# Binding beside a loop phenylalanine of a DNA repair methyltransferase

A phenylalanine on a surface loop was the landmark of this site on methylated-DNA--[protein]-cysteine S-methyltransferase. Beside it lay the target's N-terminal segment and the helix that follows, and a 77-residue minibinder was modelled across all three.

Target sequence: MNVLNEAEMESKLKALGFSNFEINVLLEVYRIPMGETRTYSQIAETIGHRNASRAVGSAVRKNPFAPLIPCHRVVRKDGKIGNYSGEGGREQKRKMLKEEGINVEKLK

Starting binder sequence: SRLQRRYRRQERLFIEEQRRKGRSEEEASLIAYLIISQYMARGYSYRDAVEAFAKGRASGSSEEYQRLKRDAEALVA

Co-folded model of the target and the binder:
Amino acid sequence: MNVLNEAEMESKLKALGFSNFEINVLLEVYRIPMGETRTYSQIAETIGHRNASRAVGSAVRKNPFAPLIPCHRVVRKDGKIGNYSGEGGREQKRKMLKEEGINVEKLK
Amino acid sequence: SRLQRRYRRQERLFIEEQRRKGRSEEEASLIAYLIISQYMARGYSYRDAVEAFAKGRASGSSEEYQRLKRDAEALVA
Repeated sequence: MNVLNEAEMESKLKALGFSNFEINVLLEVYRIPMGETRTYSQIAETIGHRNASRAVGSAVRKNPFAPLIPCHRVVRKDGKIGNYSGEGGREQKRKMLKEEGINVEKLK
Repeated sequence: SRLQRRYRRQERLFIEEQRRKGRSEEEASLIAYLIISQYMARGYSYRDAVEAFAKGRASGSSEEYQRLKRDAEALVA
């Protein structure tokens, strides 16, 4: 459920001082539907920067609106769940993904 | 939706309160949205976060609301 349309979310991210790159990353994360995941490299490719998956990870860690911007839906390509900057860490991320219908047993 | 219209009403009331303190409409709207996000990060559903925001805004006695508001204001400052 999206509280803000994308233009409003973009405006708020600009007001917090995020770069254009960081905003593009966080808006792509904002678009991930419940029950789906993306990898960092998939996000990088979608925003036109296919070699920037580490930079995408850095932007995702700066997410000021977890879980409204659902950074828990971004996972590692190698099958690892990855870190979660929100309260509760990796275990909270696993719980949230499980509640959304993701098969978390495949995530290390 | 009905829930989104409820949030927008509460947001508008919050903006009015913040503007009386000298904050811009943009800053006040950002602070309101941060408060909602902070409630949800603590396990509230969106519906419950909007209700907690509404109650905290209307009452002076919610310690949780005051803490989240203070934290959100610090992020905007």

All structures and binding effects described here came from computation, and none was measured.

The landmark was target F65. From the binder's second helix, L30, Y33, L34 and S37 all lay against it, while S29 hydrogen-bonded to target K12 and M40 rested on target P67 and L68. On the binder's first helix, Q4 reached the backbone of target V3 and R8 paired with target E8. Binder Y46, on the third helix, covered target M1 and V3. Each variant was made from, and compared with, the working design, meaning the best design up to that point.

## The second helix against the F65 loop

With S37→L in the binder, the complex was predicted to be far less stable. Binder S37 had sat against target F65 and hydrogen-bonded to the backbone of F65 and A66. Leucine is larger and has no hydroxyl, so it may have fitted poorly this close to the loop. The variant could not be placed reliably on the target, and serine stayed.

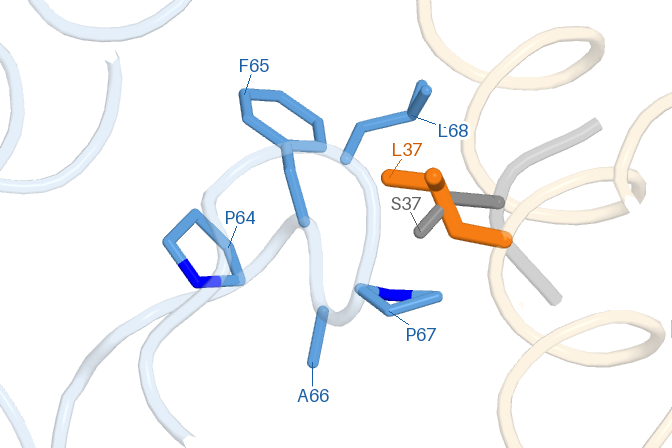
Binder S37→L beside target P64 through L68, with the old side chain in gray, the new one in orange and the target's residues in blue. Each close-up shows one of several predicted models, with close polar atoms joined by dashes; some don't hold up in repeat predictions, and the text doesn't count them.

Summed up briefly, the prediction for L34→D was far worse. Binder L34 had leaned on target F65, and no dependable binding mode emerged with aspartate. A short, negatively charged side chain would plausibly be uncomfortable beside an aromatic ring and the loop's backbone carbonyls. The substitution was dropped.

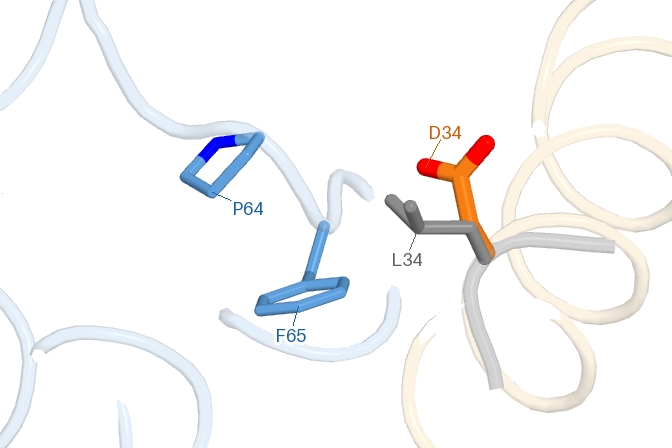
Binder L34→D, laid onto the earlier design's pose, near target P64 and F65.

Swapping in L30→E left a far weaker predicted binder. Binder L30 had bridged the target's helix and loop, touching K12, L16 and F65. Glutamate might seem a partner for that lysine, but the variant had no trustworthy pose to show such a pairing. Burying a charge beside target L16 and F65 was probably costly, and leucine remained.

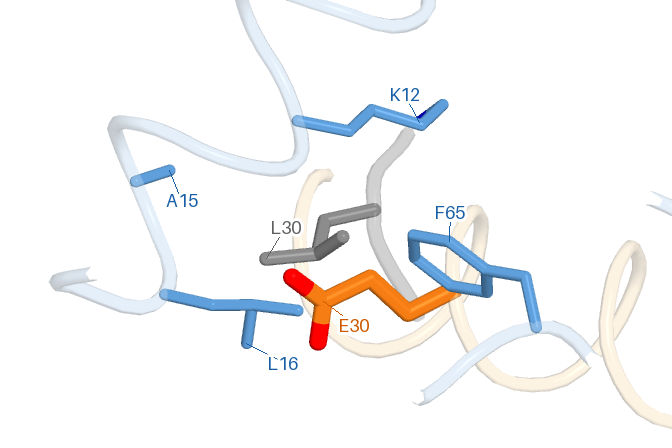
Binder L30→E among target K12, A15, L16 and F65.

When the binder acquired S37→Y, the modelled complex became far less stable. Tyrosine has a hydroxyl, as serine does, but carries it at the end of a large ring, poorly placed to reach the target backbone that S37 had bonded to. Its own contacts could not be assigned. Together with the leucine result, this suggested limited room at binder position 37, which stayed serine.

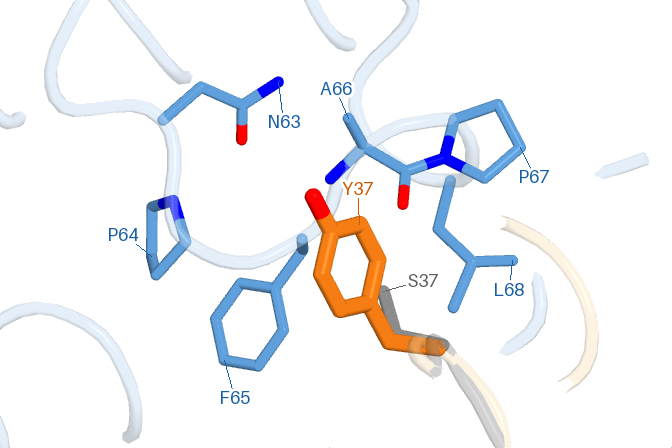
Binder S37→Y, superimposed on the earlier design's pose, beside target N63 through L68.

## The flanks of the site at V3 and P64

In a word, the computed verdict on Q4→L was worse. Binder Q4 had hydrogen-bonded to the backbone of target V3, which a leucine side chain cannot do. Losing that link may have loosened the hold on the target's N-terminal segment, although the variant's placement was too uncertain to tell. Glutamine was retained.

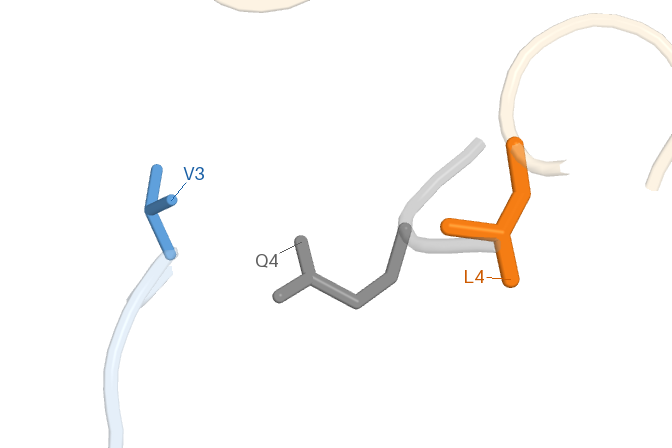
Binder Q4→L, laid onto the earlier design's pose, next to target V3.

Introducing L34→P made the design a far weaker binder in the prediction, and it was set aside. Binder L34's contact with target F65 gave way to no reliable arrangement. Proline lacks the backbone NH that a helix uses for hydrogen bonding, so it probably distorted the second helix, which carried much of the interface.

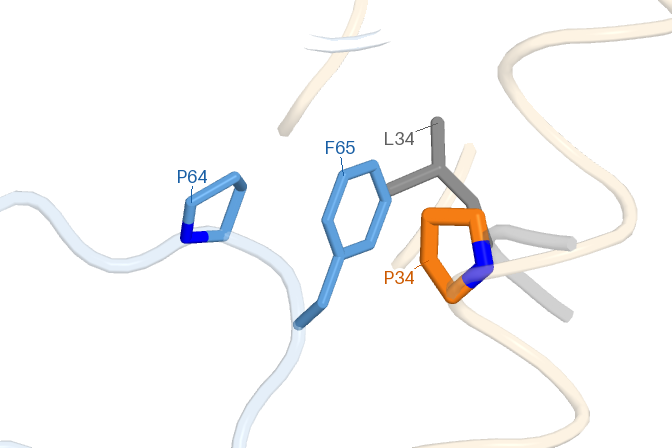
Binder L34→P near target P64 and F65.

With Q4→M, the complex was expected to be far less stable. Methionine roughly matches glutamine in length and flexibility, but lacks the amide that had bonded to the backbone of target V3. No convincing pose was found. Since both nonpolar replacements fared poorly, polarity seemed to matter here, and the starting sequence remained the working design.

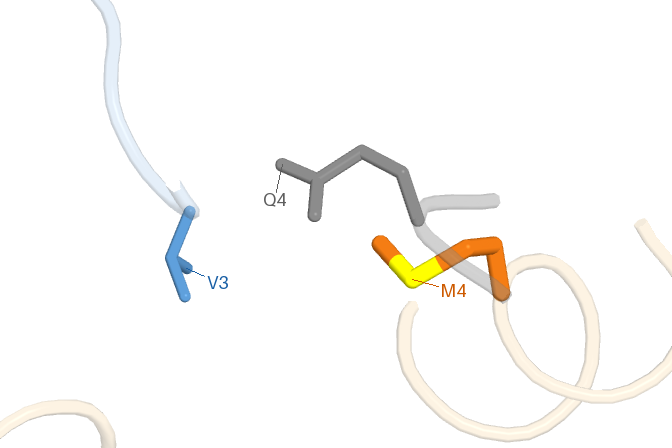
Binder Q4→M, overlaid on the earlier design's pose, next to target V3.

## The pocket between helix and loop, and its rim

The short description of Y33→L was far better, as predicted binding went. Binder Y33 had contacted target V3, L4, M9, K12, F65 and L68. Leucine kept L4, K12, F65 and L68 while giving up V3 and M9. Touching more residues need not mean fitting them well: a compact aliphatic side chain probably settled into this largely nonpolar pocket more easily than a rigid ring. This variant became the working design.

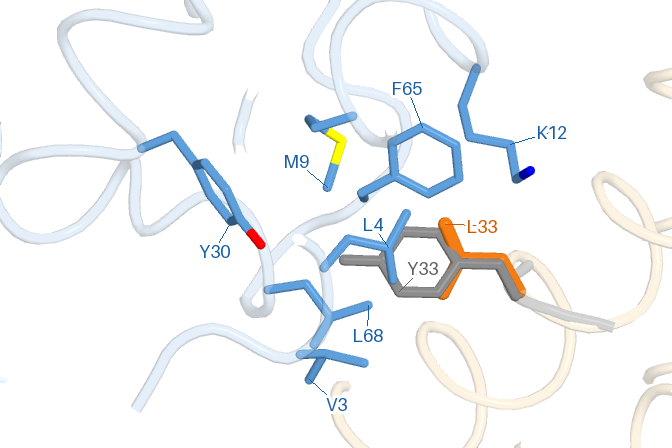
Binder Y33→L among target V3, L4, M9, K12, Y30, F65 and L68.

Swapping in L34→R gave a stronger predicted binder. Where leucine had rested on target F65, arginine hydrogen-bonded to the backbone of target P64. Unlike aspartate, arginine has a long nonpolar stem and a tip that can donate to a carbonyl, which may explain their opposite outcomes.

The interface also shifted. Binder L75, on the fourth helix, came to lie on target L16 and F65, while binder L30 lost F65 and binder S37 lost its hydrogen bonds to the loop. Those bonds were evidently dispensable in this setting. R34 was carried forward with L33.

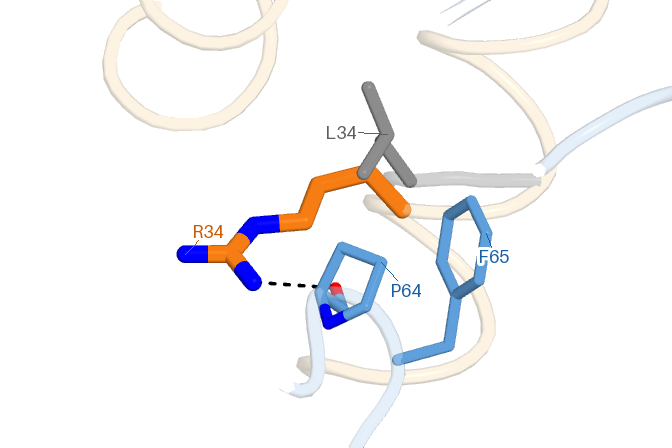
Binder L34→R beside target P64 and F65.

## Along the target's first helix

Once the binder took on R8→Q, the complex was computed to be about as stable as before. Binder R8 had formed a salt bridge with target E8, whereas glutamine only grazed that residue. Surface ion pairs compete with water, which may be why this one seemed to contribute little. The working design kept R8.

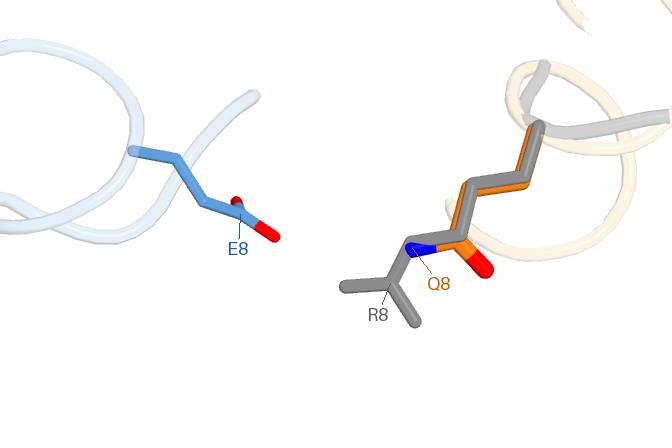
Binder R8→Q opposite target E8.

One word covered the prediction for the reversal L33→Y: worse. Tyrosine again added target V3 and M9 to the residues leucine touched. Elsewhere, binder S37 gained target L68 and binder L30 lost target A15, hinting that the ring altered how the helix was seated. Leucine was thus preferred with either L34 or R34 next door, and it stayed.

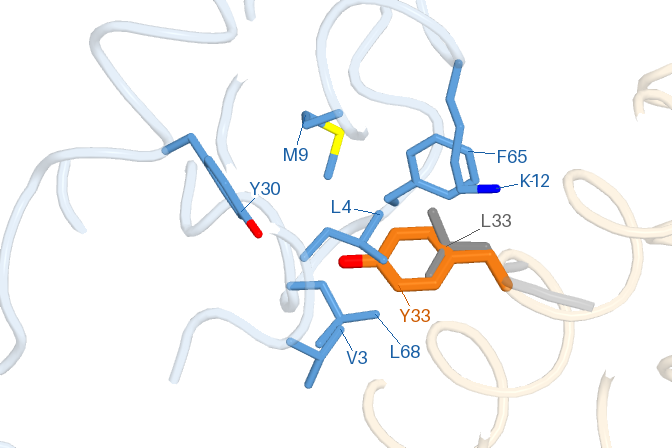
Binder L33→Y among target V3, L4, M9, K12, Y30, F65 and L68.

## Toward either end of the second helix

Putting in A41→I left a binder predicted to be about equally good. Binder A41 had scarcely reached target A66 and P67, and isoleucine made fuller contact with both. Binder S37 also regained its hydrogen bond to the A66 backbone. However, binder L30 lost target A15 and binder L33 lost target L4, so the gains and losses may have cancelled. Alanine was kept.

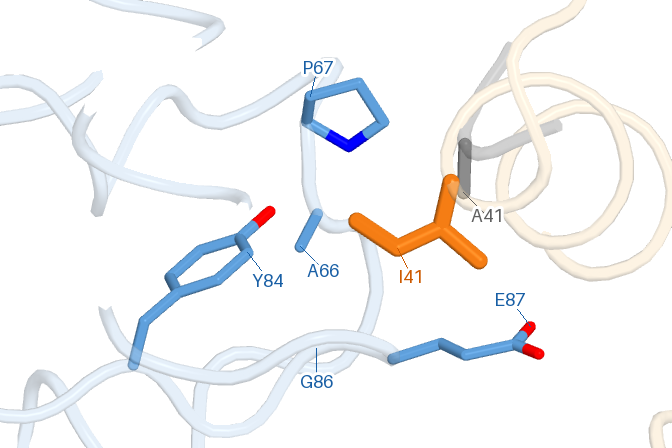
Binder A41→I with target A66, P67, Y84, G86 and E87.

With L30→F in place, the modelled complex was far less stable. Leucine had lain along target K12, A15 and L16. Phenylalanine kept only L16 of these and touched F65 instead. Binder L75 lost target L16 and F65, though binder Y46 picked up target N2. The ring may have intruded on the surface that L75 had occupied, and the substitution was not adopted.

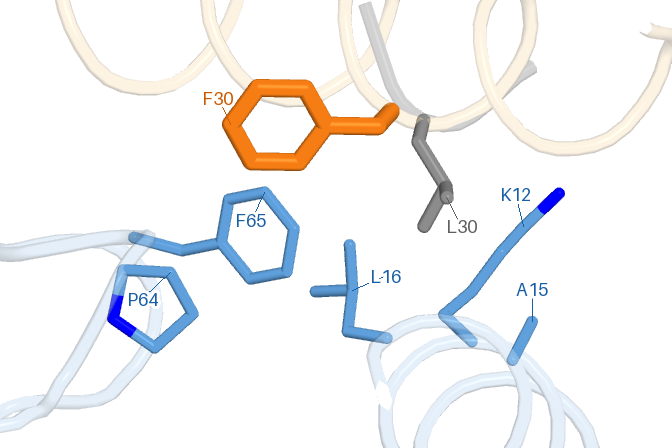
Binder L30→F among target K12, A15, L16, P64 and F65.

## The binder's loop and third helix

The computed effect of Y44→R was, in a word, neutral. This position lay in the binder loop after the second helix, where neither tyrosine nor arginine made a lasting contact with the target. That probably explained why so large a chemical change mattered so little. Y44 remained.

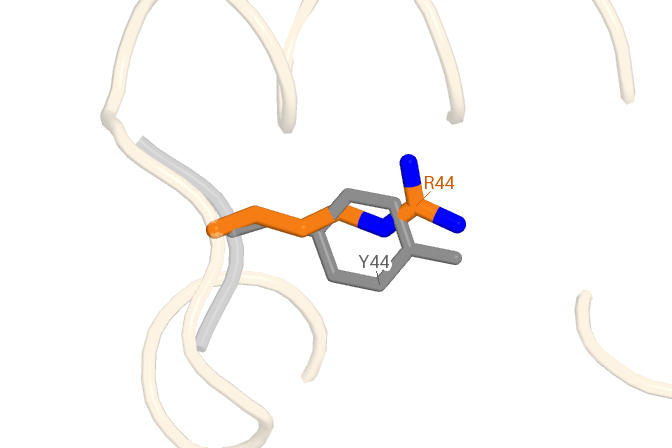
Binder Y44→R, with no target residue near enough to be drawn.

Swapping in Y46→I strengthened predicted binding. In the working design, binder Y46 had touched target V3, and isoleucine touched both N2 and V3. Binder L3 and Q4 also closed against V3, and binder L33 reached target M9. The smaller, branched side chain may have let the target's N-terminal segment nestle closer. I46 joined L33 and R34 in the working design.

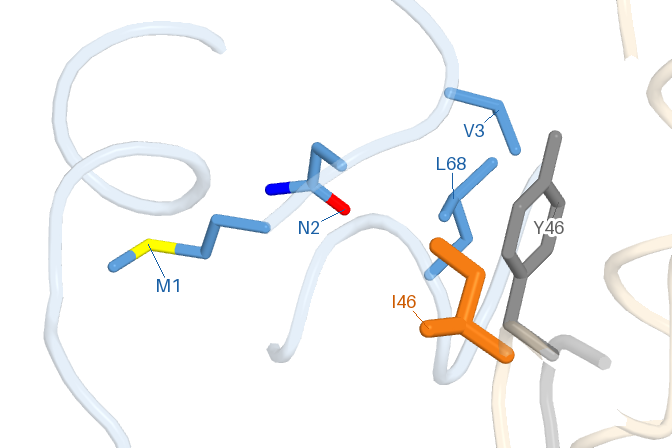
Binder Y46→I beside target M1, N2, V3 and L68.

## The pocket lined by M9 and L68

When the binder acquired L33→F, the complex was predicted to be less stable. Phenylalanine kept leucine's contacts with target L4, M9, K12, F65 and L68 and added V3. Binder Q4 gained a hydrogen bond to the backbone of target N2, while binder I46 lost its contact with N2. Because phenylalanine has no hydroxyl, the result pointed to the ring's bulk or shape as the drawback it shared with tyrosine. Leucine was retained.

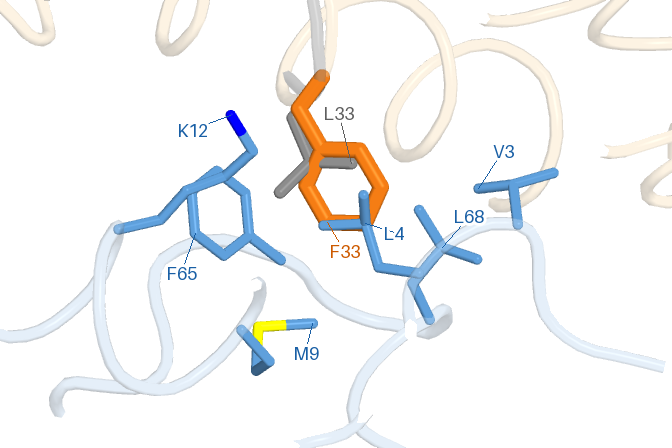
Binder L33→F among target V3, L4, M9, K12, F65 and L68.

## The interface as a whole

The best design carried Y33→L/L34→R/Y46→I. It was predicted to bind far better than the starting design, and its interface was modelled with confidence.

Final binder sequence: SRLQRRYRRQERLFIEEQRRKGRSEEEASLIALRIISQYMARGYSIRDAVEAFAKGRASGSSEEYQRLKRDAEALVA

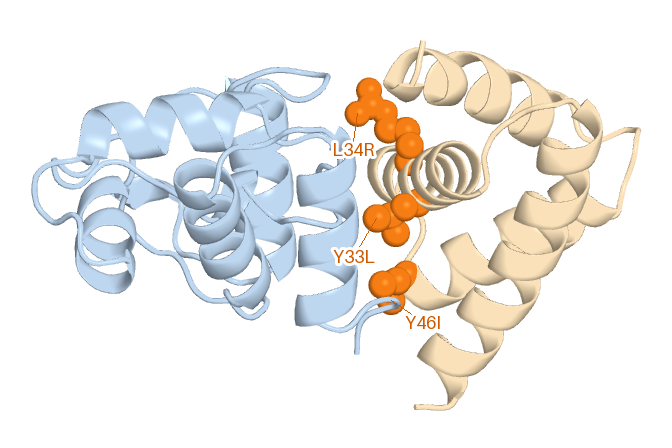
The whole final complex, with the target in pale blue, the binder in pale orange and the side chains that differ from the start as orange spheres.

The predictions favored a binder helix that laid medium-sized aliphatic side chains between the target's first helix and its F65 loop. Binder L33 occupied the pocket of target L4, M9, K12, F65 and L68, and binder L30 covered target K12, A15 and L16. Along the loop, they favored a small residue at binder position 37 and a long hydrogen-bond donor at 34, where arginine reached the target P64 backbone and, in the final model, also lay against F65.

At the target's N2 and V3, the preferred binder residues were a compact, nonpolar isoleucine at 46 and a polar glutamine at 4. Binder L3, Y7, M40 and L75 extended the packing, and binder E11 paired with target K12, though none of these was varied. The substitutions tried at binder positions 8, 41 and 44 made little predicted difference.

The choices to avoid in the binder, as far as the predictions went, were aromatic rings at 30 or 33, acidic residues at 30 or 34, proline within the second helix, bulky side chains at 37 and nonpolar replacements at 4.